Binder side chains at the interface with a DUF7480 protein

The target was a DUF7480 domain-containing protein from Enterobacterales, and the sequence used may represent just one domain. Its site combined a face of beta strands, bearing aromatic and charged side chains, with neighbouring loops and a helical stretch near the N-terminus.

Target sequence: MHKFIIIPLVFLLSGCWHANDPRPVMVNADVSTNAGKLCVKAPDVSDDEYILYVDLFDYKEQKDIATIDFSANPVKLDEKNCLPSPDIQYEVNGKYAYRASTVLQKKQAKKINPHRRTIMATFFIKEVNGEKQAVDALNM

The starting design was a helical minibinder of 74 residues: SQIMELLRKYFNEEQIKSKLKDFEKVLERSQRGELDAEAYDRIERKVNKKYGPDAFMVMSKMFEIVEEMERQAQ

Structure prediction before any mutation:
């Protein structure tokens, strides 16, 4: 059984461990339903920010049930609009996780970190008067 | 330990054994400076596909604990 993480290697890097962190920034998004379709809105969108792909995870199936790949033709983010989402039929009382990976193209080209974000939303589907609605289920 | 308490909140013992090994490998590469942003994105996607979206969030929290331990050891 492992009692500790690899601590000795850390002491080799102690001088500048916060500088230029390449890790994608994880961001929680707002989720709702617009005309019966999933609407995810990203906060604090940068002018040069583009979506590379979207994965939709189904907690019941324990796998991704849909993926949209934009890597060949990235889609520009707009803070006022819903992000692209899979056109699928959600199950009432289903639990899902939406995840979009984005890039700031100018920062990526200059190798400036961070230049990636992960836009996340976890939600349930409820039915009210015959209409499916997404309800935020963000868990920590 | 603090890391084991975190892992037990989300995973059973069998899941912990497999996930912890994968997470430690990622942490080692990260500490050696071997991962750029694109590599992190690929790893995030792979971990989420293998273990679900909660797994990567837990791995990220584990890294924060290790980073704080490093800060306190200075």
């Amino acid at each position: 059984m492992h009692k500790f993480i690899i601590i000795p290697l850390v002491f080799l890097l102690s001088g500048c461990w916060h500088a230029n962190d390449p890790r994608p920034v994880m961001v929680n998004a707002d989720v709702s339903t617009n005309a019966g379709k999933l609407c995810v809105k990203a906060p604090d969108v940068s002018d040069d920010e583009y979506i590379l792909y979207v994965d939709l995870f189904d907690y019941k199936e324990q796998k991704d049930i849909a993926t949209i790949d934009f890597s060949a033709n990235p889609v520009k983010l707009d803070e006022k609009n819903c992000l692209p989402s899979p056109d699928i039929q959600y199950e009432v009382n289903g639990k899902y996780a939406y995840r979009a990976s984005t890039v700031l193209q100018k920062k990526q080209a200059k190798k400036i970190n961070p230049h990636r974000r992960t836009i996340m939303a976890t939600f349930f589907i409820k039915e009210v008067n015959g209409e499916k609605q997404a309800v935020d289920a963000l868990n920590m | 330990s603090q890391i084991m308490e975190l892992l037990r909140k989300y995973f059973n013992e069998e899941q912990i054994k497999s996930k912890l090994k994968d997470f430690e490998k990622v942490l080692e590469r990260s500490q050696r400076g071997e991962l750029d942003a694109e590599a992190y994105d690929r790893i995030e996607r792979k971990v989420n596909k293998k273990y679900g979206p909660d797994a990567f969030m837990v791995m990220s929290k584990m890294f924060e604990i290790v980073e704080e331990m490093e800060r306190q050891a200075q």

All structures and effects on binding described here were computational predictions, with nothing measured.

At the start, the binder's third helix set Y40 against the target's P22, R23 and P24 loop, and D41 against target Y53 and R116. Binder P53 rested on target F57, Y59 and A97, while the fourth helix ran past target M26, R23 and W17. Each variant was built on the current lead, initially this design, and compared with it.

The first variant was L20I+Q31R, in the second helix, where L20 had grazed target I5 and Q31 had grazed target L13. The pair appeared neutral for predicted binding and was not kept. I20 lay against target F4, and R31 hydrogen-bonded to target S14 and leaned on W17, but these contacts seemed to bring no net benefit.

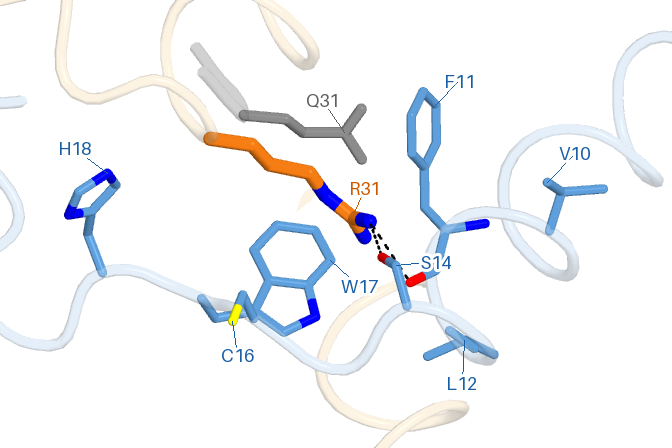
Q31R near target S14 and W17, with the old side chain gray, the new one orange and target residues blue. Throughout, dashed lines are the polar contacts of just the one model drawn; the text counts only contacts that most of the models share.

E28P replaced a second-helix glutamate that had only brushed target L9. Predicted binding was severely impaired, and the binder could not be placed reliably. Proline lacks the backbone NH that a helix needs for hydrogen bonding, so a distorted helix was a likelier cause than the lost contact.

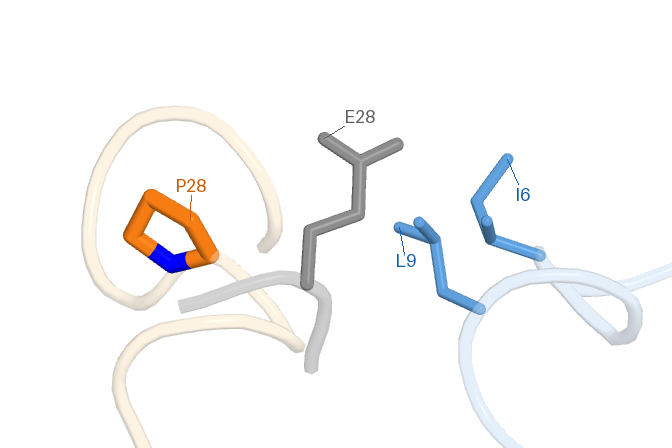
E28P overlaid on the earlier design's pose, near target I6 and L9.

Next came M57L, at a fourth-helix position that had rested on target M140. This variant was expected to bind about as strongly as the current lead, which stayed. L57 just reached target M26, and contacts appeared elsewhere, including binder F63 on target R23. The methionine contact was apparently dispensable.

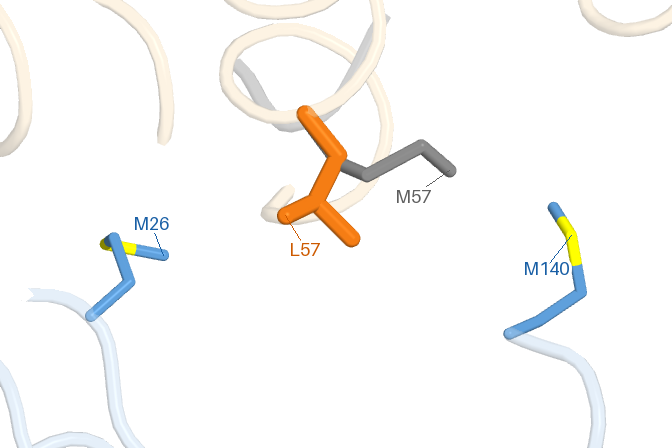
M57L with target M26 and M140.

R45Q changed a third-helix arginine that had lain on target Y53 and formed a salt bridge with target D55, close to the like charge of target R99. The computed effect was neutral, and the change was dropped. Q45 hydrogen-bonded to Y53 in a shifted pose. Relief from repulsion may have offset the lost salt bridge.

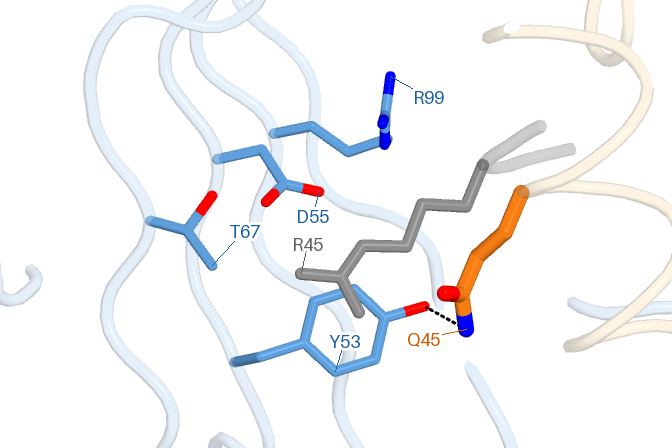
R45Q among target Y53, D55 and R99.

E28F+R32W put two aromatics on the second helix, where E28 had skimmed target L9 and R32 had no consistent partner. The pair greatly weakened predicted binding and left no dependable pose. Trading largely exposed charges for bulky hydrophobic groups may have been unfavorable, though neither change was tested alone.

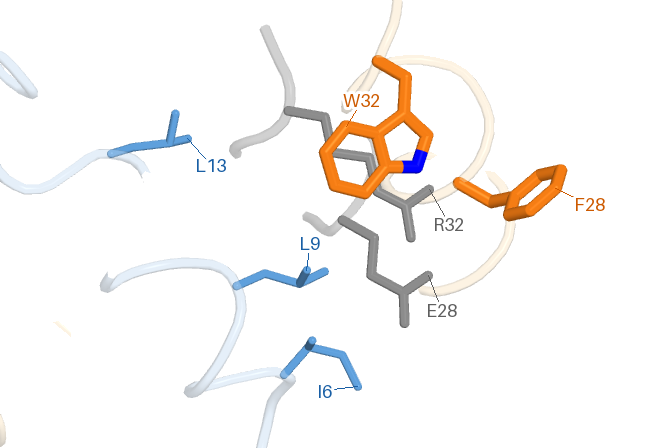
E28F+R32W overlaid on the earlier design's pose, near target I6, L9 and L13.

Y40L removed the third-helix ring that had covered target P22, R23 and P24. This binder was predicted to bind more weakly than the current lead. The pose shifted, and L40 touched target W17, P22 and R23 but missed P24. A broad, flat ring probably suited this proline-rich loop better than a branched side chain.

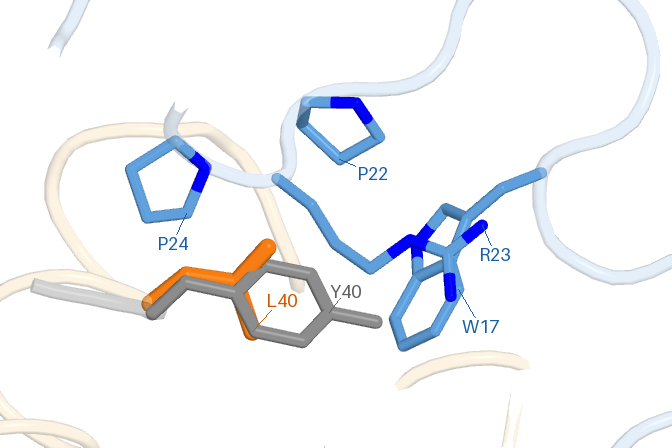
Y40L with target W17, P22, R23 and P24.

R45F put a phenyl ring in place of the arginine that met target Y53 and D55. Modelled binding fell sharply, with no trustworthy placement. Since glutamine had been tolerated, losing the charge was an insufficient explanation. More likely, a rigid nonpolar ring fitted poorly beside target D55 and R99.

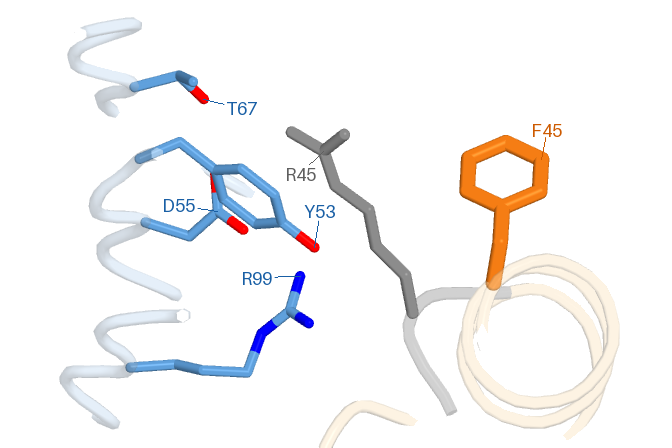
R45F among target Y53, D55 and R99.

L35S altered the loop before the third helix, where leucine had made glancing contact with target P22. It badly compromised predicted binding, and no convincing complex emerged. So slight a contact did not explain the loss; the leucine may have supported the binder's own fold.

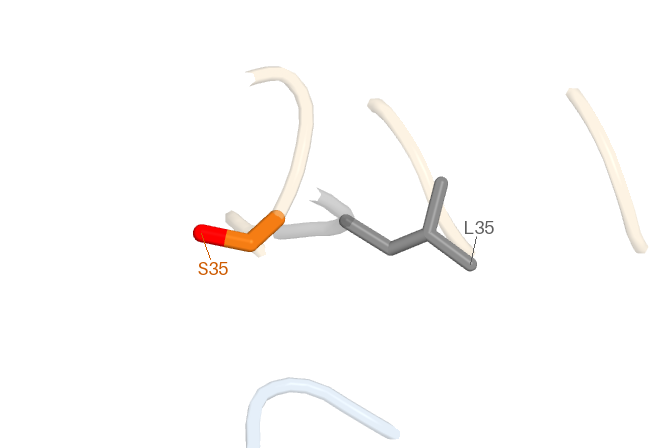
L35S, with no target residue close enough to be drawn.

E67K reversed a fourth-helix charge that had paired with target R23. The variant was predicted to bind more strongly and became the current lead. In a shifted pose, K67 formed a salt bridge with target D21 and lay along target W17 and H18, while binder F56 reached target T118. The new pairing and the packing of lysine's long chain apparently outweighed its proximity to the positive R23.

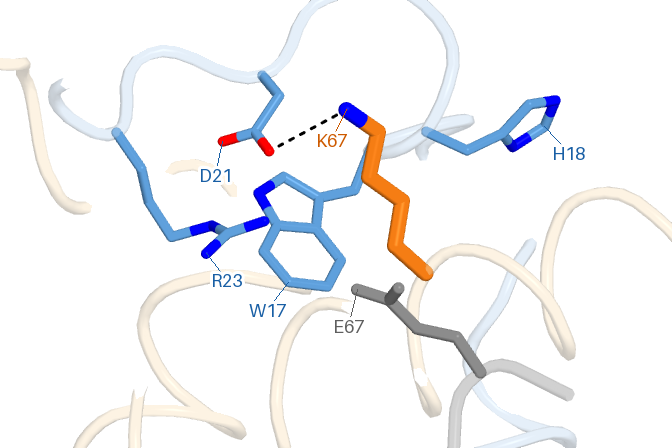
E67K with target W17, H18, D21 and R23.

K17L+R45M combined a change at a second-helix lysine lacking steady target contact with one at the arginine beside target Y53, D55 and R99. Computed binding was far weaker, and the pose was uncertain. This fitted a preference for polar side chains at binder position 45, although K17L could also have been responsible.

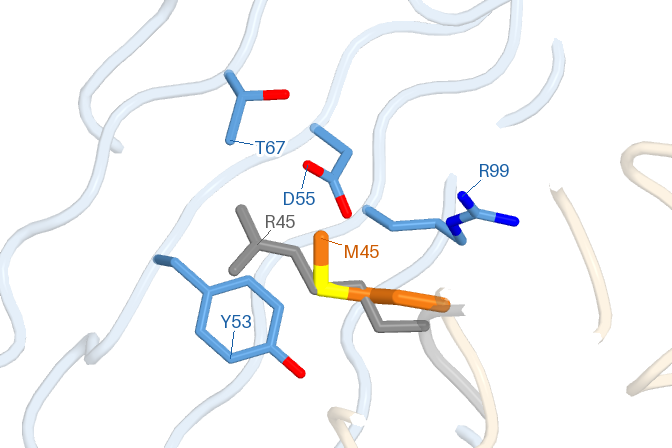
R45M among target Y53, D55 and R99.

E64D shortened a fourth-helix acid that had paired with target R23 while sitting near the negative target D21. It improved predicted binding and was carried forward with E67K. Binder D64 kept the R23 salt bridge without crowding D21, which plausibly eased repulsion. The pose also moved: binder E44 gained a salt bridge to target R99 and a hydrogen bond to T118, while binder E38 let go of target Q108, H115 and R116.

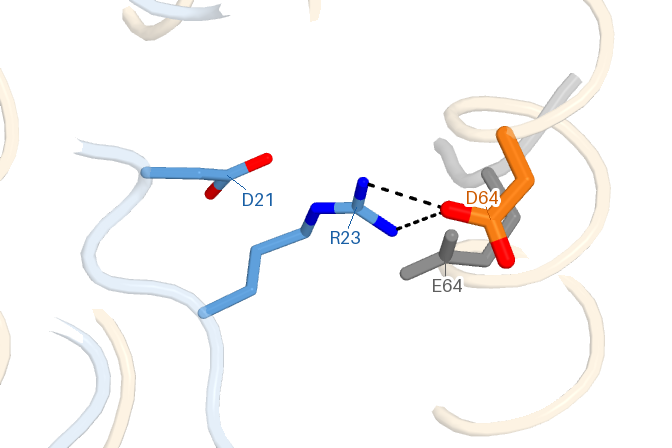
E64D with target D21 and R23.

S60M+F63E changed two more fourth-helix residues. S60 had hydrogen-bonded to target R23, and F63 had rested against target W17 and R23. This binder was expected to bind less well than the current lead. M60 retained a backbone hydrogen bond to R23 but lost serine's other one, spreading over target P24 and M26, while E63 formed a salt bridge with R23. The lost hydrogen bond, a partly buried charge or the accompanying shift in pose could each have been the cost.

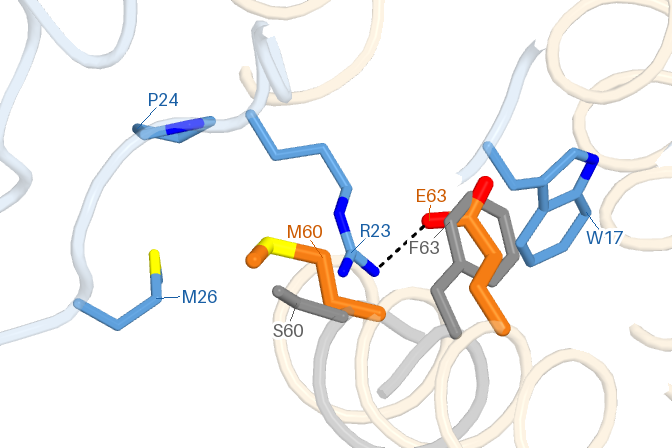
S60M+F63E with target W17, R23, P24 and M26.

D36E lengthened a loop aspartate that had lightly touched target P22. Predicted binding dropped steeply, leaving no reliable pose. The contacts offered no explanation. Aspartate often caps the start of a helix, however, and glutamate may have served the third helix poorly in that role.

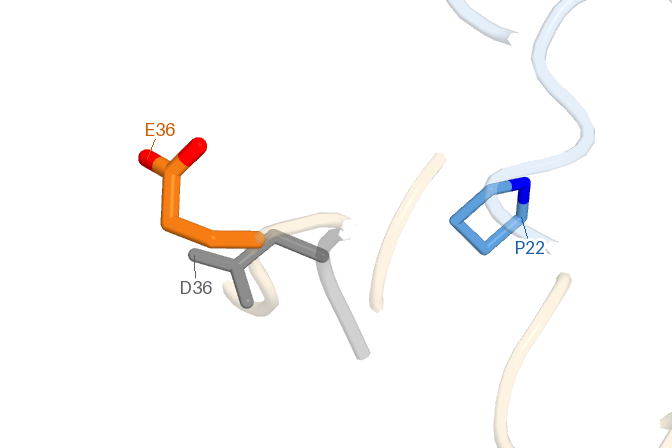
D36E beside target P22.

D64E+R71K restored the longer acid at the position paired with target R23 and replaced a fourth-helix arginine that by then had no steady partner. Together they impaired modelled binding. K71 touched target H18, while E64 again approached target D21, and binder E44 lost its salt bridge to target R99 and hydrogen bond to T118. This mirrored E64D and pointed to the reversion, without excluding an effect of R71K.

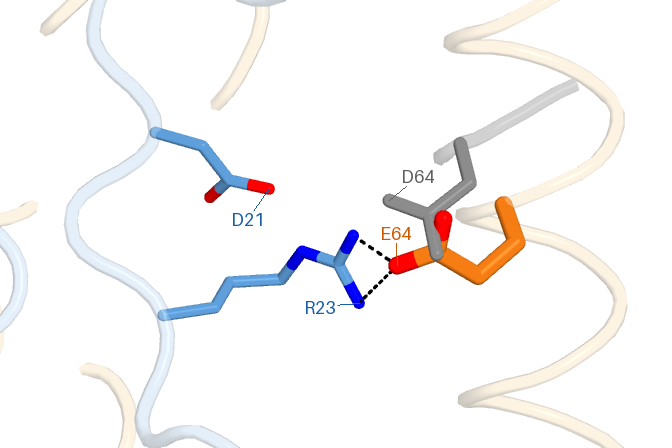
D64E with target D21 and R23.

K19L+F63L replaced a second-helix lysine with no regular target contact and the phenylalanine lying on target W17 and R23. The variant was predicted to bind more strongly, and both changes entered the current lead. L19 made no steady contact either, and L63 touched only R23. Some contacts elsewhere disappeared, including binder Y40 on target P24, so the contacts did not explain the gain. A better fit at position 63 or a steadier helix around position 19 was possible, but neither change was isolated.

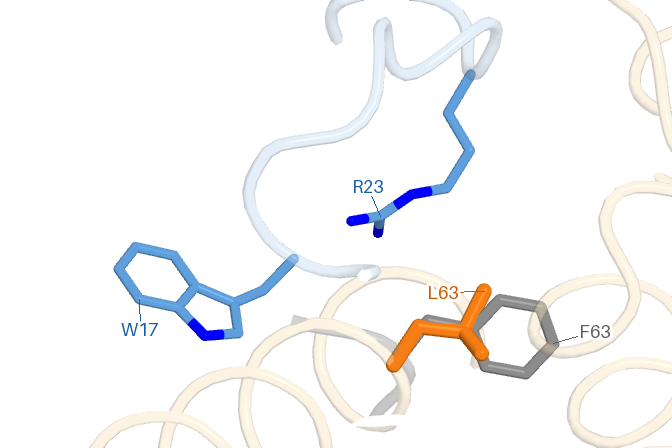
F63L with target W17 and R23.

E24L+A55G changed residues in the second and fourth helices, neither in steady contact with the target. The pair appeared to leave predicted binding about the same and was not adopted. Neither new residue engaged the target consistently, which probably explained the indifference.

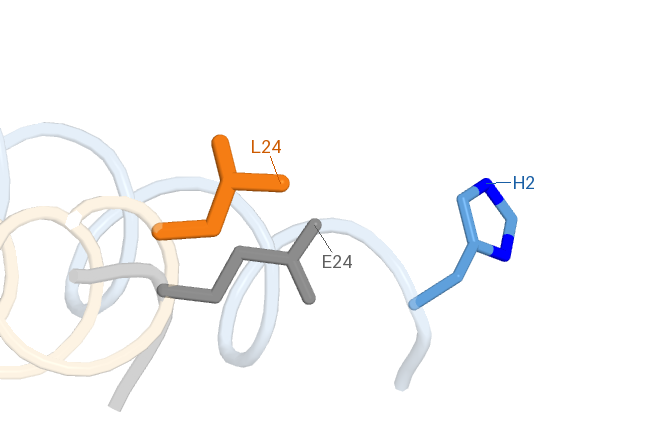
E24L near target H2.

The best design overall carried K19L+F63L+E64D+E67K. It was predicted to bind far better than the starting design, and its interface was modelled with confidence.

Final sequence: SQIMELLRKYFNEEQIKSLLKDFEKVLERSQRGELDAEAYDRIERKVNKKYGPDAFMVMSKMLDIVKEMERQAQ

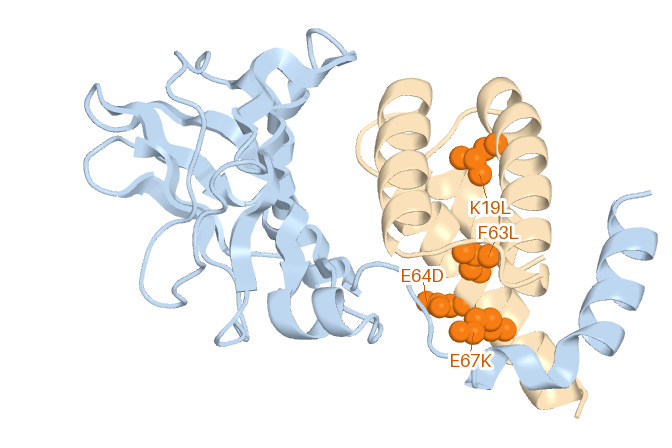
The whole final complex, with the target pale blue, the binder pale orange and the side chains of K19L+F63L+E64D+E67K as orange spheres.

Taken together, the predictions favored a binder that held this target through its third and fourth helices. On the third, they preferred aromatic Y40 to leucine against target P22 and R23, and accepted a polar arginine or glutamine at position 45 beside target Y53. Binder D41 and E44 supplied acids for target R116 and R99, while binder P53, F56 and M57 covered a hydrophobic surface including target F57, Y59, M26 and M120. Of those five positions, only 57 was varied, and it tolerated leucine.

On the fourth helix, the favored arrangement matched the target's neighbouring opposite charges, with lysine at binder position 67 for D21 and a short aspartate at 64 for R23. A hydrogen-bonding serine at 60 and leucine at 63 completed the setting around R23, though the evidence for both came from paired changes. The predictions argued against hydrophobic residues at binder position 45, proline at 28, paired aromatics at 28 and 32, and disturbing the loop residues L35 and D36, which appeared to matter despite hardly meeting the target.